# A nanobody against the helical face of a DUF465 protein

The surface this nanobody covers is helical, with acidic and basic side chains surrounding a small hydrophobic patch. It belongs to a DUF465 domain-containing protein from Leucothrix. All the structures and outcomes described here are computed, and none has been measured in an experiment.

Target sequence: MKLKKLIETADTLFNTEESDRNKRKKNIKKVLKKLRKQQSKLTESLSDNEIDSESRETIEKKLALTKMHRQNGVDILKEMKAESAESSAEESK

Starting nanobody: QVQLVESGGGLVQVGGSLRLSCVVSGSVSRLYYIGWYRQAPGKRREMVADILGEGKITYAGSVKGRFTISRDNAKKTSYLQMNNVKPEDTGVYYCRLIYSDDYWGQGTQVTVSS

Computed backbone of the complex, before any changes:
């Protein structure tokens, strides 16, 4: 998946509600896996000593953006897990 | 489909103030990265200020304390408040959005006169 499409998918998925909670969780995990791959690819690009300073700066900004989207997705999953734990605790009494 | 339009440039006296605006149009939920860059004649384009994520702001050393960047996600707009301007602030100012792609505005000219 190209970085452009991946970022568009992440932005849409993280900022819109999905009524099917399991589907949303599955889609977030899938996007996070792809974001981790893109982060590794961008990090590897920065180890190339031959890139010019403008290209390096652009890659650094894209890496920061990728890390931010990863953290947003992780935070959503944490919230969903906490909500699920609350529901389970209520039922188990 | 994503477009950036700068406005607010013009002539300003040394020591004066100017406010630039950048309006983002298109299918963008939030301005996760918005930045202001400038290019003086014969020089490379340089970062002036940016905002990343929930509000991490970075300023170039040459403008720190004089310029203020802000963002209004509801209006999809970024502002650059330029105070105490100097002759070396003269140049074309561009806004930059990193979202699905790397987007640049057309630029707005700022000229600091003595």
């Amino acid at each position: 998946m190209k970085l452009k499409k991946l970022i568009e998918t992440a932005d849409t998925l993280f900022n819109t509600e999905e009524s099917d909670r399991n589907k949303r969780k599955k889609n977030i995990k899938k996007v996070l896996k792809k974001l981790r791959k893109q982060q590794s690819k961008l990090t590897e690009s920065l180890s190339d000593n031959e890139i010019d300073s403008e290209s390096r700066e652009t890659i650094e900004k894209k890496l920061a953006l990728t890390k931010m989207h990863r953290q947003n997705g992780v935070d959503i999953l944490k919230e969903m897990k906490a909500e699920s734990a609350e529901s389970s605790a209520e039922e188990s009494k | 489909q994503v477009q950036l339009v700068e406005s607010g440039g013009g002539l300003v006296q040394v020591g004066g103030s100017l406010r630039l605006s950048c309006v983002v149009s298109g299918s963008v939920s939030r301005l996760y990265y918005i930045g202001w860059y400038r290019q003086a004649p014969g020089k490379r384009r340089e970062m002036v200020a940016d905002i990343l994520g929930e509000g991490k702001i970075t300023y170039a050393g040459s403008v720190k304390g004089r310029f203020t960047i802000s963002r209004d996600n509801a209006k999809k707009t970024s502002y650059l408040q330029m105070n105490n301007v100097k002759p070396e602030d003269t140049g074309v100012y561009y806004c930059r959005l990193i979202y699905s792609d790397d987007y640049w505005g057309q630029g707005t000219q700022v000229t600091v006169s003595s």

Numbering runs sequentially along each chain and follows no antibody scheme. One stretch of the target presents Lys4, Ile7, Glu8, Asp11 and Asn15. Another presents Glu57, Thr58 and Lys61, then the hydrophobic Ala64, Leu65 and Met68, with His69 beside them.

The binder starts with all three of its variable loops, or CDRs, engaged. Its Ser29, Tyr99 and Ser100 face the first stretch, its Tyr33, Tyr37, Asp50, Leu52, Arg96 and Ile98 face the second, and its Tyr32 spans both. Each trial changes the best binder so far, called the incumbent, and is judged against it.

## CDR2 and the rim of the site

Trial 1 changes glycine 55 to serine, and predicted binding is unchanged. Neither residue makes a lasting contact with the target from this CDR2 position. Binder Ile98 loses its packing against target Leu65 at no evident cost, and the starting design remains the incumbent.

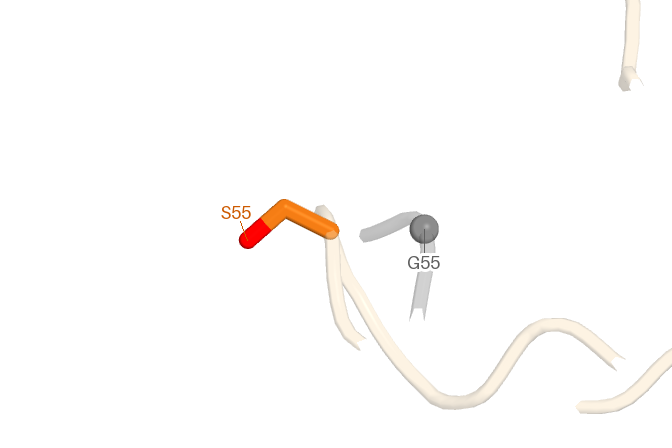
Glycine 55 to serine, with the old residue gray and the new orange; target residues, blue in close-ups, are too distant to be drawn here. The close-ups each come from a single predicted structure, whose polar contacts are dashed; the text counts only contacts that most of the models share.

Trial 2 changes leucine 52 to aspartate and tyrosine 99 to threonine, giving a far poorer predicted binder. In the incumbent, Leu52 lies against target Ala64 and Leu65, while Tyr99 rests on target Glu8 and Asp11 and hydrogen-bonds to the latter. The variant cannot be placed reliably on the target. A charge facing the hydrophobic patch is a plausible cause, but so is the loss of the aromatic ring.

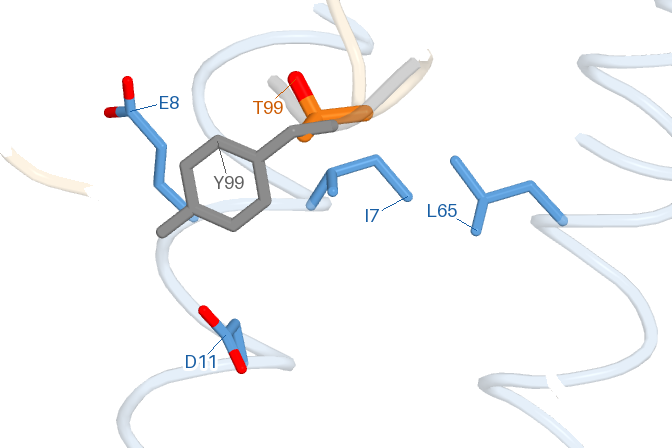
Tyrosine 99 to threonine, overlaid on the earlier pose, with target Ile7, Glu8, Asp11 and Leu65.

Trial 3, leucine 52 to methionine, is predicted to be harmless. Methionine keeps the contact with target Ala64. Target Leu65 loses touch with binder residues 52 and 98 but meets binder Tyr32 instead. A flexible hydrophobic side chain of similar size seems an adequate substitute, though with no gain it is not kept.

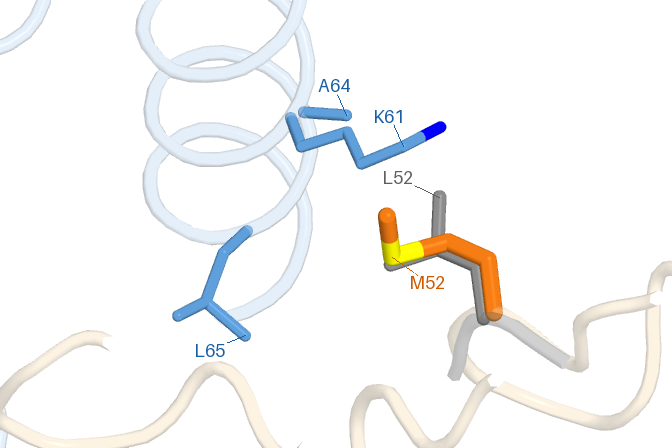
Leucine 52 to methionine beside target Lys61, Ala64 and Leu65.

Trial 4 changes arginine 30 to lysine in CDR1 and leaves predicted binding about the same. The arginine only grazes target Asp11 and Asn15, and the lysine grazes Asn15 alone, so there appears to be little to lose in this pose. Binder Ser29 gives up its backbone hydrogen bond to target Asp11, and the incumbent stays.

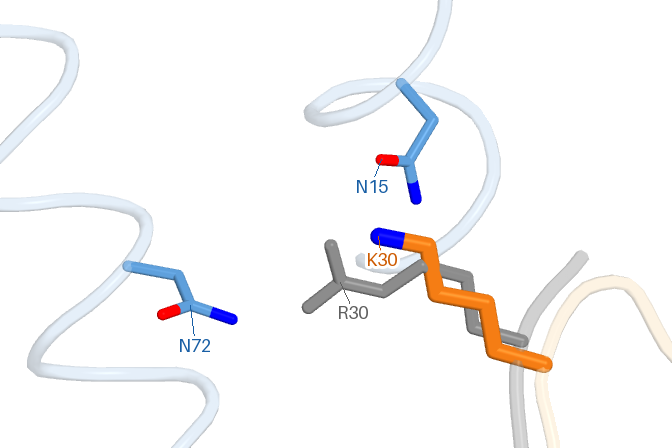
Arginine 30 to lysine near target Asn15 and Asn72.

## CDR3 and the charged residues it faces

In trial 5, isoleucine 98 to tryptophan is predicted to be harmful. The isoleucine sits against target Lys61 and Leu65, whose hydrocarbon portions suit an aliphatic partner. With tryptophan the model finds no convincing arrangement, perhaps because the large ring does not fit that space.

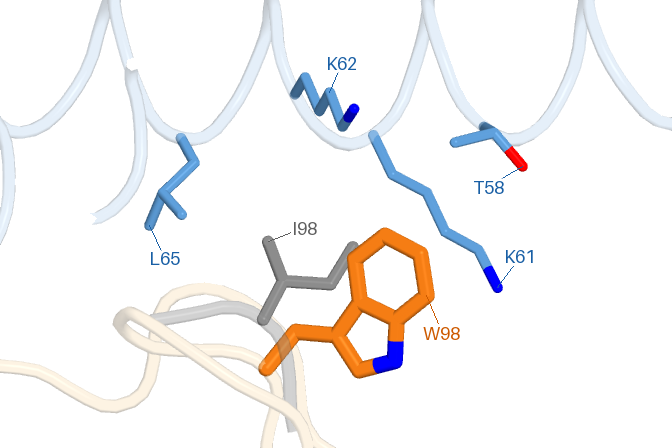
Isoleucine 98 to tryptophan among target Thr58, Lys61, Lys62 and Leu65.

Trial 6 changes tyrosine 99 to aspartate, and predicted binding is unchanged. Where tyrosine meets the acidic target Glu8 and Asp11, aspartate forms a salt bridge with target Lys4, and the binder shifts. Binder Ser29 and Tyr32 lose their hydrogen bonds to target Asp11 and Asn15. In exchange, binder Ser27 gains a backbone hydrogen bond to target Lys4, and binder Tyr32 and Leu52 reach target Ile7 and Met68, respectively. The gains and losses seem to cancel, and the change is not carried forward.

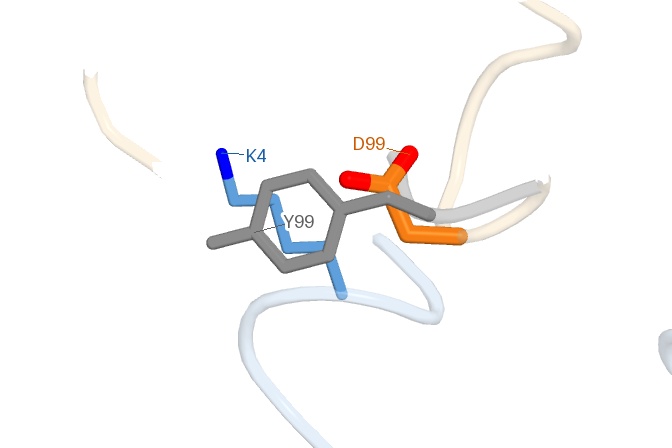
Tyrosine 99 to aspartate with target Lys4, the old binder overlaid on the new pose.

Trial 7, arginine 96 to glutamine, makes the design less likely to bind, by the model. The arginine forms a salt bridge with target Glu57 and a hydrogen bond with target Thr58, whereas the variant has no dependable placement. Glutamine can still hydrogen-bond, but it is shorter and neutral, which suggests that charge or reach matters here.

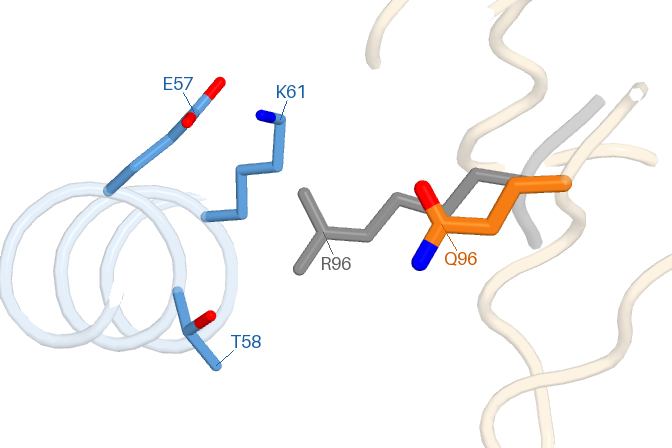
Arginine 96 to glutamine facing target Glu57, Thr58 and Lys61.

Trial 8 combines tyrosine 33 to lysine with tyrosine 99 to methionine, and predicted binding is greatly reduced. Binder Tyr33 normally lies along target Lys61, so a lysine could bring like charges together. Methionine, meanwhile, cannot reproduce the hydrogen bond from Tyr99 to target Asp11. The variant's pose is uncertain, and the two effects cannot be separated.

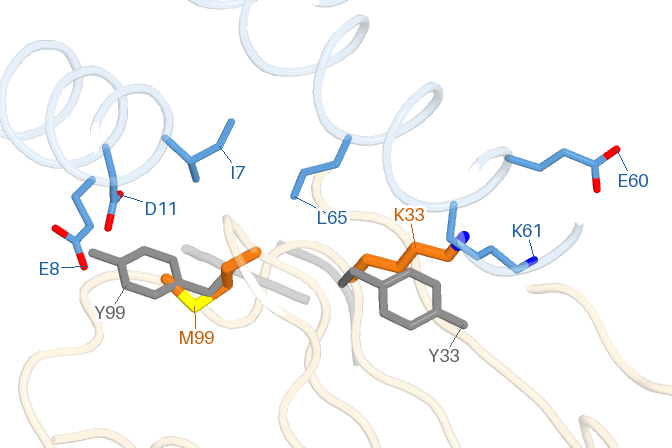
Tyrosine 33 to lysine and tyrosine 99 to methionine, overlaid on the earlier pose, with target residues including Glu8, Asp11 and Lys61.

Trial 9 changes serine 100 to tryptophan and tyrosine 103 to tryptophan, a pair predicted to be harmless. Trp100 lacks the serine's hydrogen bond to target Glu8, but keeps the packing on target Lys4 and Glu8, reaches target Leu3 and makes a backbone hydrogen bond to target Lys62. Binder position 103 has no persistent contact either way. Losses at binder Ser29, Tyr32 and Ile98 may offset the added packing, and the starting design is still the incumbent.

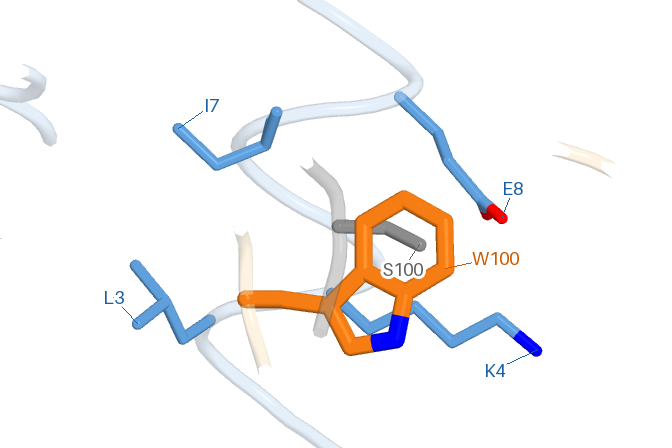
Serine 100 to tryptophan against target Leu3, Lys4, Ile7 and Glu8.

## CDR1 and its neighbours

Trial 10 changes serine 29 to glycine and tyrosine 33 to tryptophan, and predicted binding is improved. Gly29 gives up the serine's hydrogen bonds and only brushes target Asp11, while Trp33 lies on target Lys61 as tyrosine does. Binder Tyr32 lets go of target Asn15, Met68 and His69, and binder Leu31 and Leu52 take up the packing on Met68. A broader ring or a more flexible loop could favor this arrangement, but neither change is tested alone. Both enter the new incumbent.

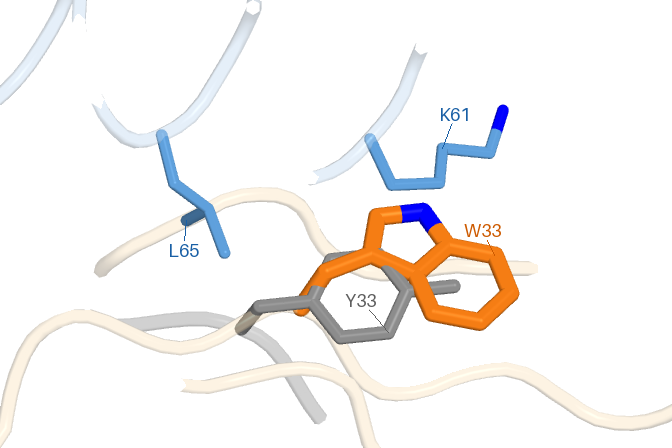
Tyrosine 33 to tryptophan beside target Lys61 and Leu65.

Trial 11 pairs leucine 31 to arginine with arginine 96 to tyrosine and is predicted to be very harmful. Leu31 now rests on target Met68 and His69, a setting that probably suits a charge poorly, and tyrosine cannot replace the salt bridge from Arg96 to target Glu57. No trustworthy pose emerges, and either change could be responsible.

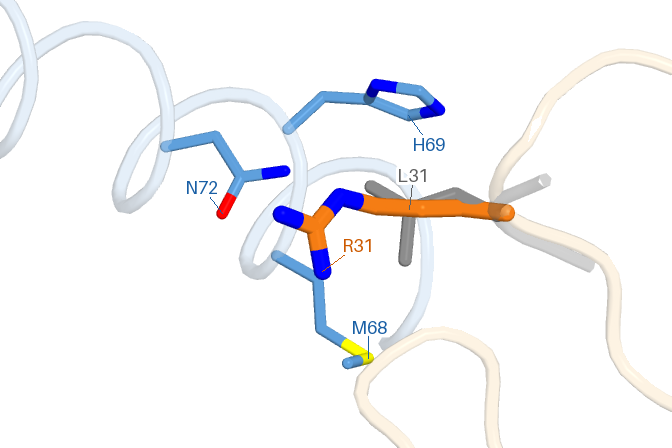
Leucine 31 to arginine, overlaid on the earlier pose, with target Met68, His69 and Asn72.

Trial 12 changes glycine 55 to serine in the current incumbent, and predicted binding is reduced. The position still has no stable target contact. Binder Tyr32 engages target Asp11 and Asn15, while binder Leu31 leaves target Met68 and binder Ile98 leaves target Leu65. Since the same change is neutral in trial 1, the cost seems indirect and dependent on the surrounding sequence; contacts at position 55 do not explain it.

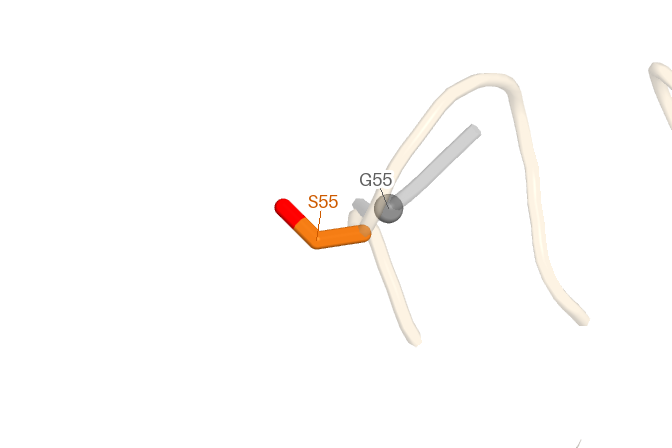
Glycine 55 to serine, with no target residue near enough to show.

Trial 13, glycine 29 to tyrosine with leucine 52 to tyrosine, yields a poorer predicted binder. Tyr29 settles against target Asp11 and Asn15, with a backbone hydrogen bond to Asp11, and binder Tyr32 hydrogen-bonds to both. However, Tyr52 holds only target Met68, losing Ala64 and Leu65, and binder Leu31 comes off Met68. The added polar contacts apparently fail to repay the lost hydrophobic packing.

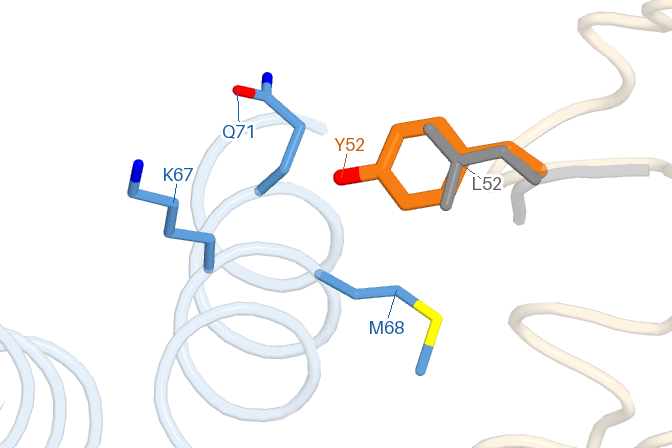
Leucine 52 to tyrosine with target Lys67, Met68 and Gln71, the old binder overlaid on the new pose.

In trial 14, tryptophan 33 to phenylalanine joins tyrosine 99 to glutamine, and the modelled interface deteriorates sharply. The incumbent has Trp33 on target Lys61, and Tyr99 against target Ile7 with a hydrogen bond to target Asp11. The model cannot settle on a position for the variant. Both changes remove aromatic surface, which may be the shared problem.

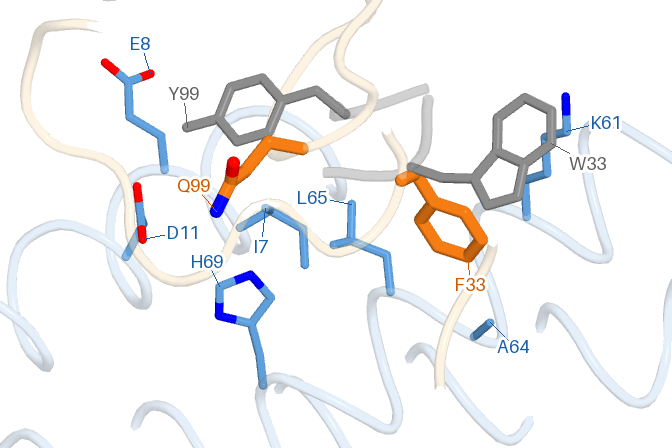
Tryptophan 33 to phenylalanine and tyrosine 99 to glutamine, with target residues including Ile7, Asp11, Lys61 and Ala64.

## The loops around target Met68 and Asp11

Trial 15 changes lysine 56 to leucine in CDR2, giving a far better predicted binder. The lysine has no lasting contact, and the leucine only skims target Met68. In CDR1, Arg30 and Leu31 gain backbone hydrogen bonds to target Asp11, and Arg30 lies against target Asn15, although binder Ile98 loses target Leu65. A nonpolar residue may suit the edge of the hydrophobic patch, but so light a touch hardly explains so large a gain; the reseating of CDR1 probably contributes. This design becomes the incumbent.

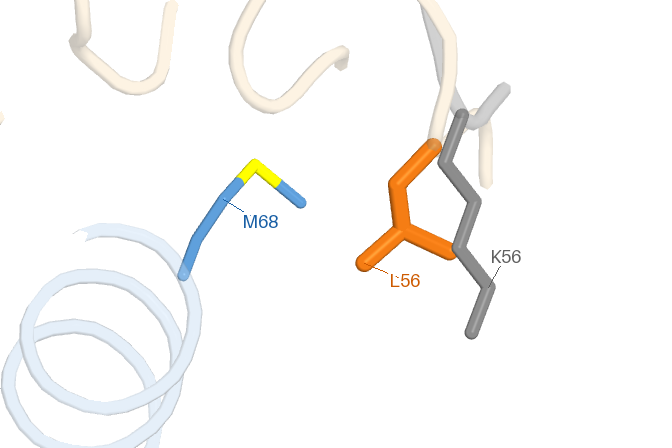
Lysine 56 to leucine near target Met68.

Trial 16, tyrosine 32 to threonine, makes the design much less likely to bind, by the model. Tyr32 now makes only glancing contact with target Leu65, yet without it the binder has no reliable pose. Target contacts do not account for this, and the ring may instead support the shape of CDR1.

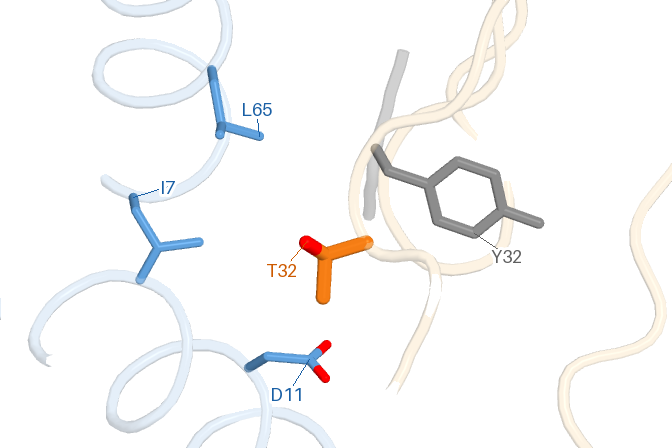
Tyrosine 32 to threonine with target Ile7, Asp11 and Leu65.

Trial 17 changes glycine 29 to alanine and arginine 96 to tyrosine, and predicted binding is greatly reduced. Gly29 scarcely meets target Asp11, Arg96 holds target Glu57 and Thr58, and the variant's placement is uncertain. Every variant lacking Arg96 fares worse, which points toward the lost salt bridge, though alanine could also constrain CDR1.

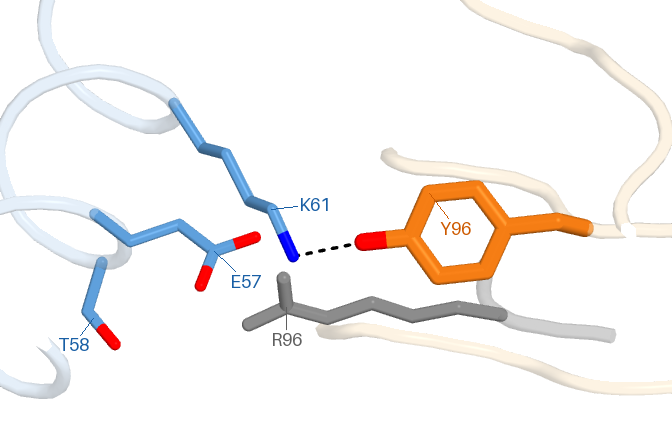
Arginine 96 to tyrosine facing target Glu57, Thr58 and Lys61.

In trial 18, arginine 30 to lysine is predicted to be very harmful. Arg30 has a backbone hydrogen bond to target Asp11 and leans on target Asn15, whereas lysine merely brushes both. The charge is the same, so arginine's longer, flat-ended side chain may help seat the loop. That would fit trial 4, where Arg30 is hardly engaged and the same change costs nothing.

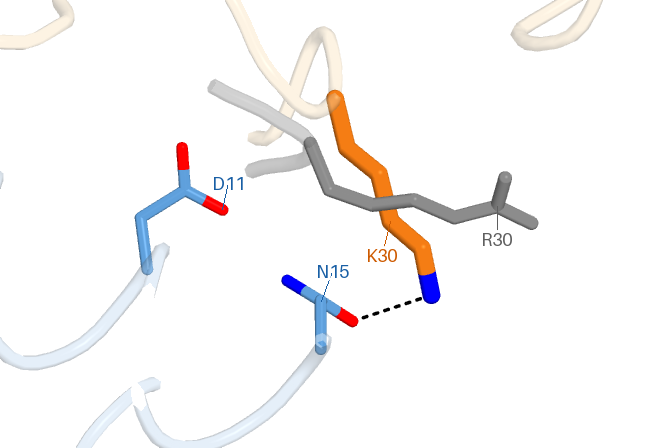
Arginine 30 to lysine beside target Asp11 and Asn15.

Trial 19 changes leucine 52 to phenylalanine, and the modelled interface deteriorates. Both side chains cover target Ala64, Leu65 and Met68. Elsewhere, binder Arg45 gains a salt bridge to target Glu54 and binder Tyr99 a hydrogen bond to target Asp11. But binder Leu31 loses its backbone bond to Asp11, and binder Asp50 approaches the like charge of target Glu57. The rigid ring may nudge the binder into a less favorable fit, and Leu52 stays.

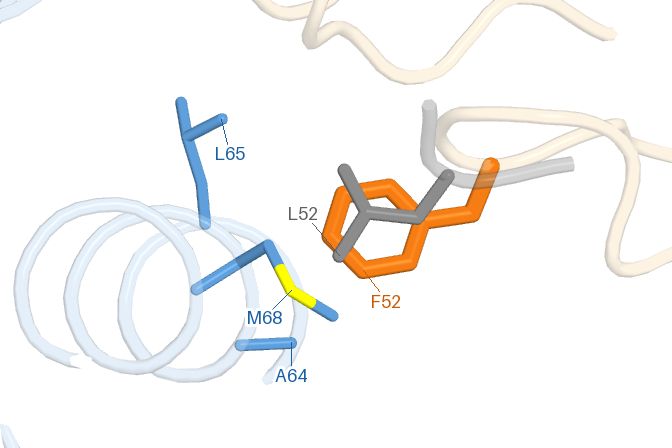
Leucine 52 to phenylalanine against target Ala64, Leu65 and Met68.

## The whole interface

The best design is that of trial 15, a far better predicted binder than the start, with a confidently modelled interface. It carries serine 29 to glycine, tyrosine 33 to tryptophan and lysine 56 to leucine.

Final nanobody: QVQLVESGGGLVQVGGSLRLSCVVSGSVGRLYWIGWYRQAPGKRREMVADILGEGLITYAGSVKGRFTISRDNAKKTSYLQMNNVKPEDTGVYYCRLIYSDDYWGQGTQVTVSS

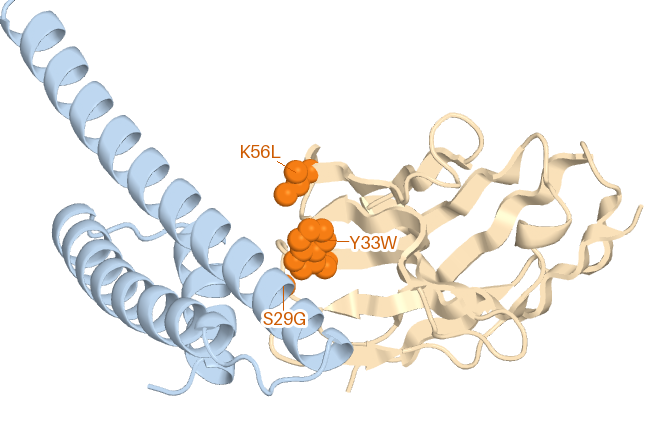
The final complex, with the target pale blue, the binder pale orange and the side chains that differ from the start as orange spheres.

The predictions favor moderately sized nonpolar side chains over target Ala64, Leu65 and Met68, supplied by binder Leu31 and Leu52, with Leu56 at the edge. Around target Lys61, the favored design packs Trp33 and Ile98 and matches the charge with Asp50. Target Glu57 is met by the long, positive binder Arg96 and a hydrogen bond from framework Tyr37.

On the other stretch, the predictions favor a CDR1 that offers the backbone of Arg30 and Leu31 to target Asp11, with Tyr32 retained. Binder Tyr99, Ser100 and Asp101 cover target Lys4, Ile7 and Glu8, and there is some latitude here, since the starting design tolerates Asp99 or Trp100.

The predictions argue against aromatic bulk at binder positions 52 and 98, against removing Arg96 and, less certainly, against charges facing the hydrophobic patch. They also favor rechecking mild changes, because Lys30 and Ser55 are predicted to be harmless in the starting binder and harmful once its contacts have rearranged.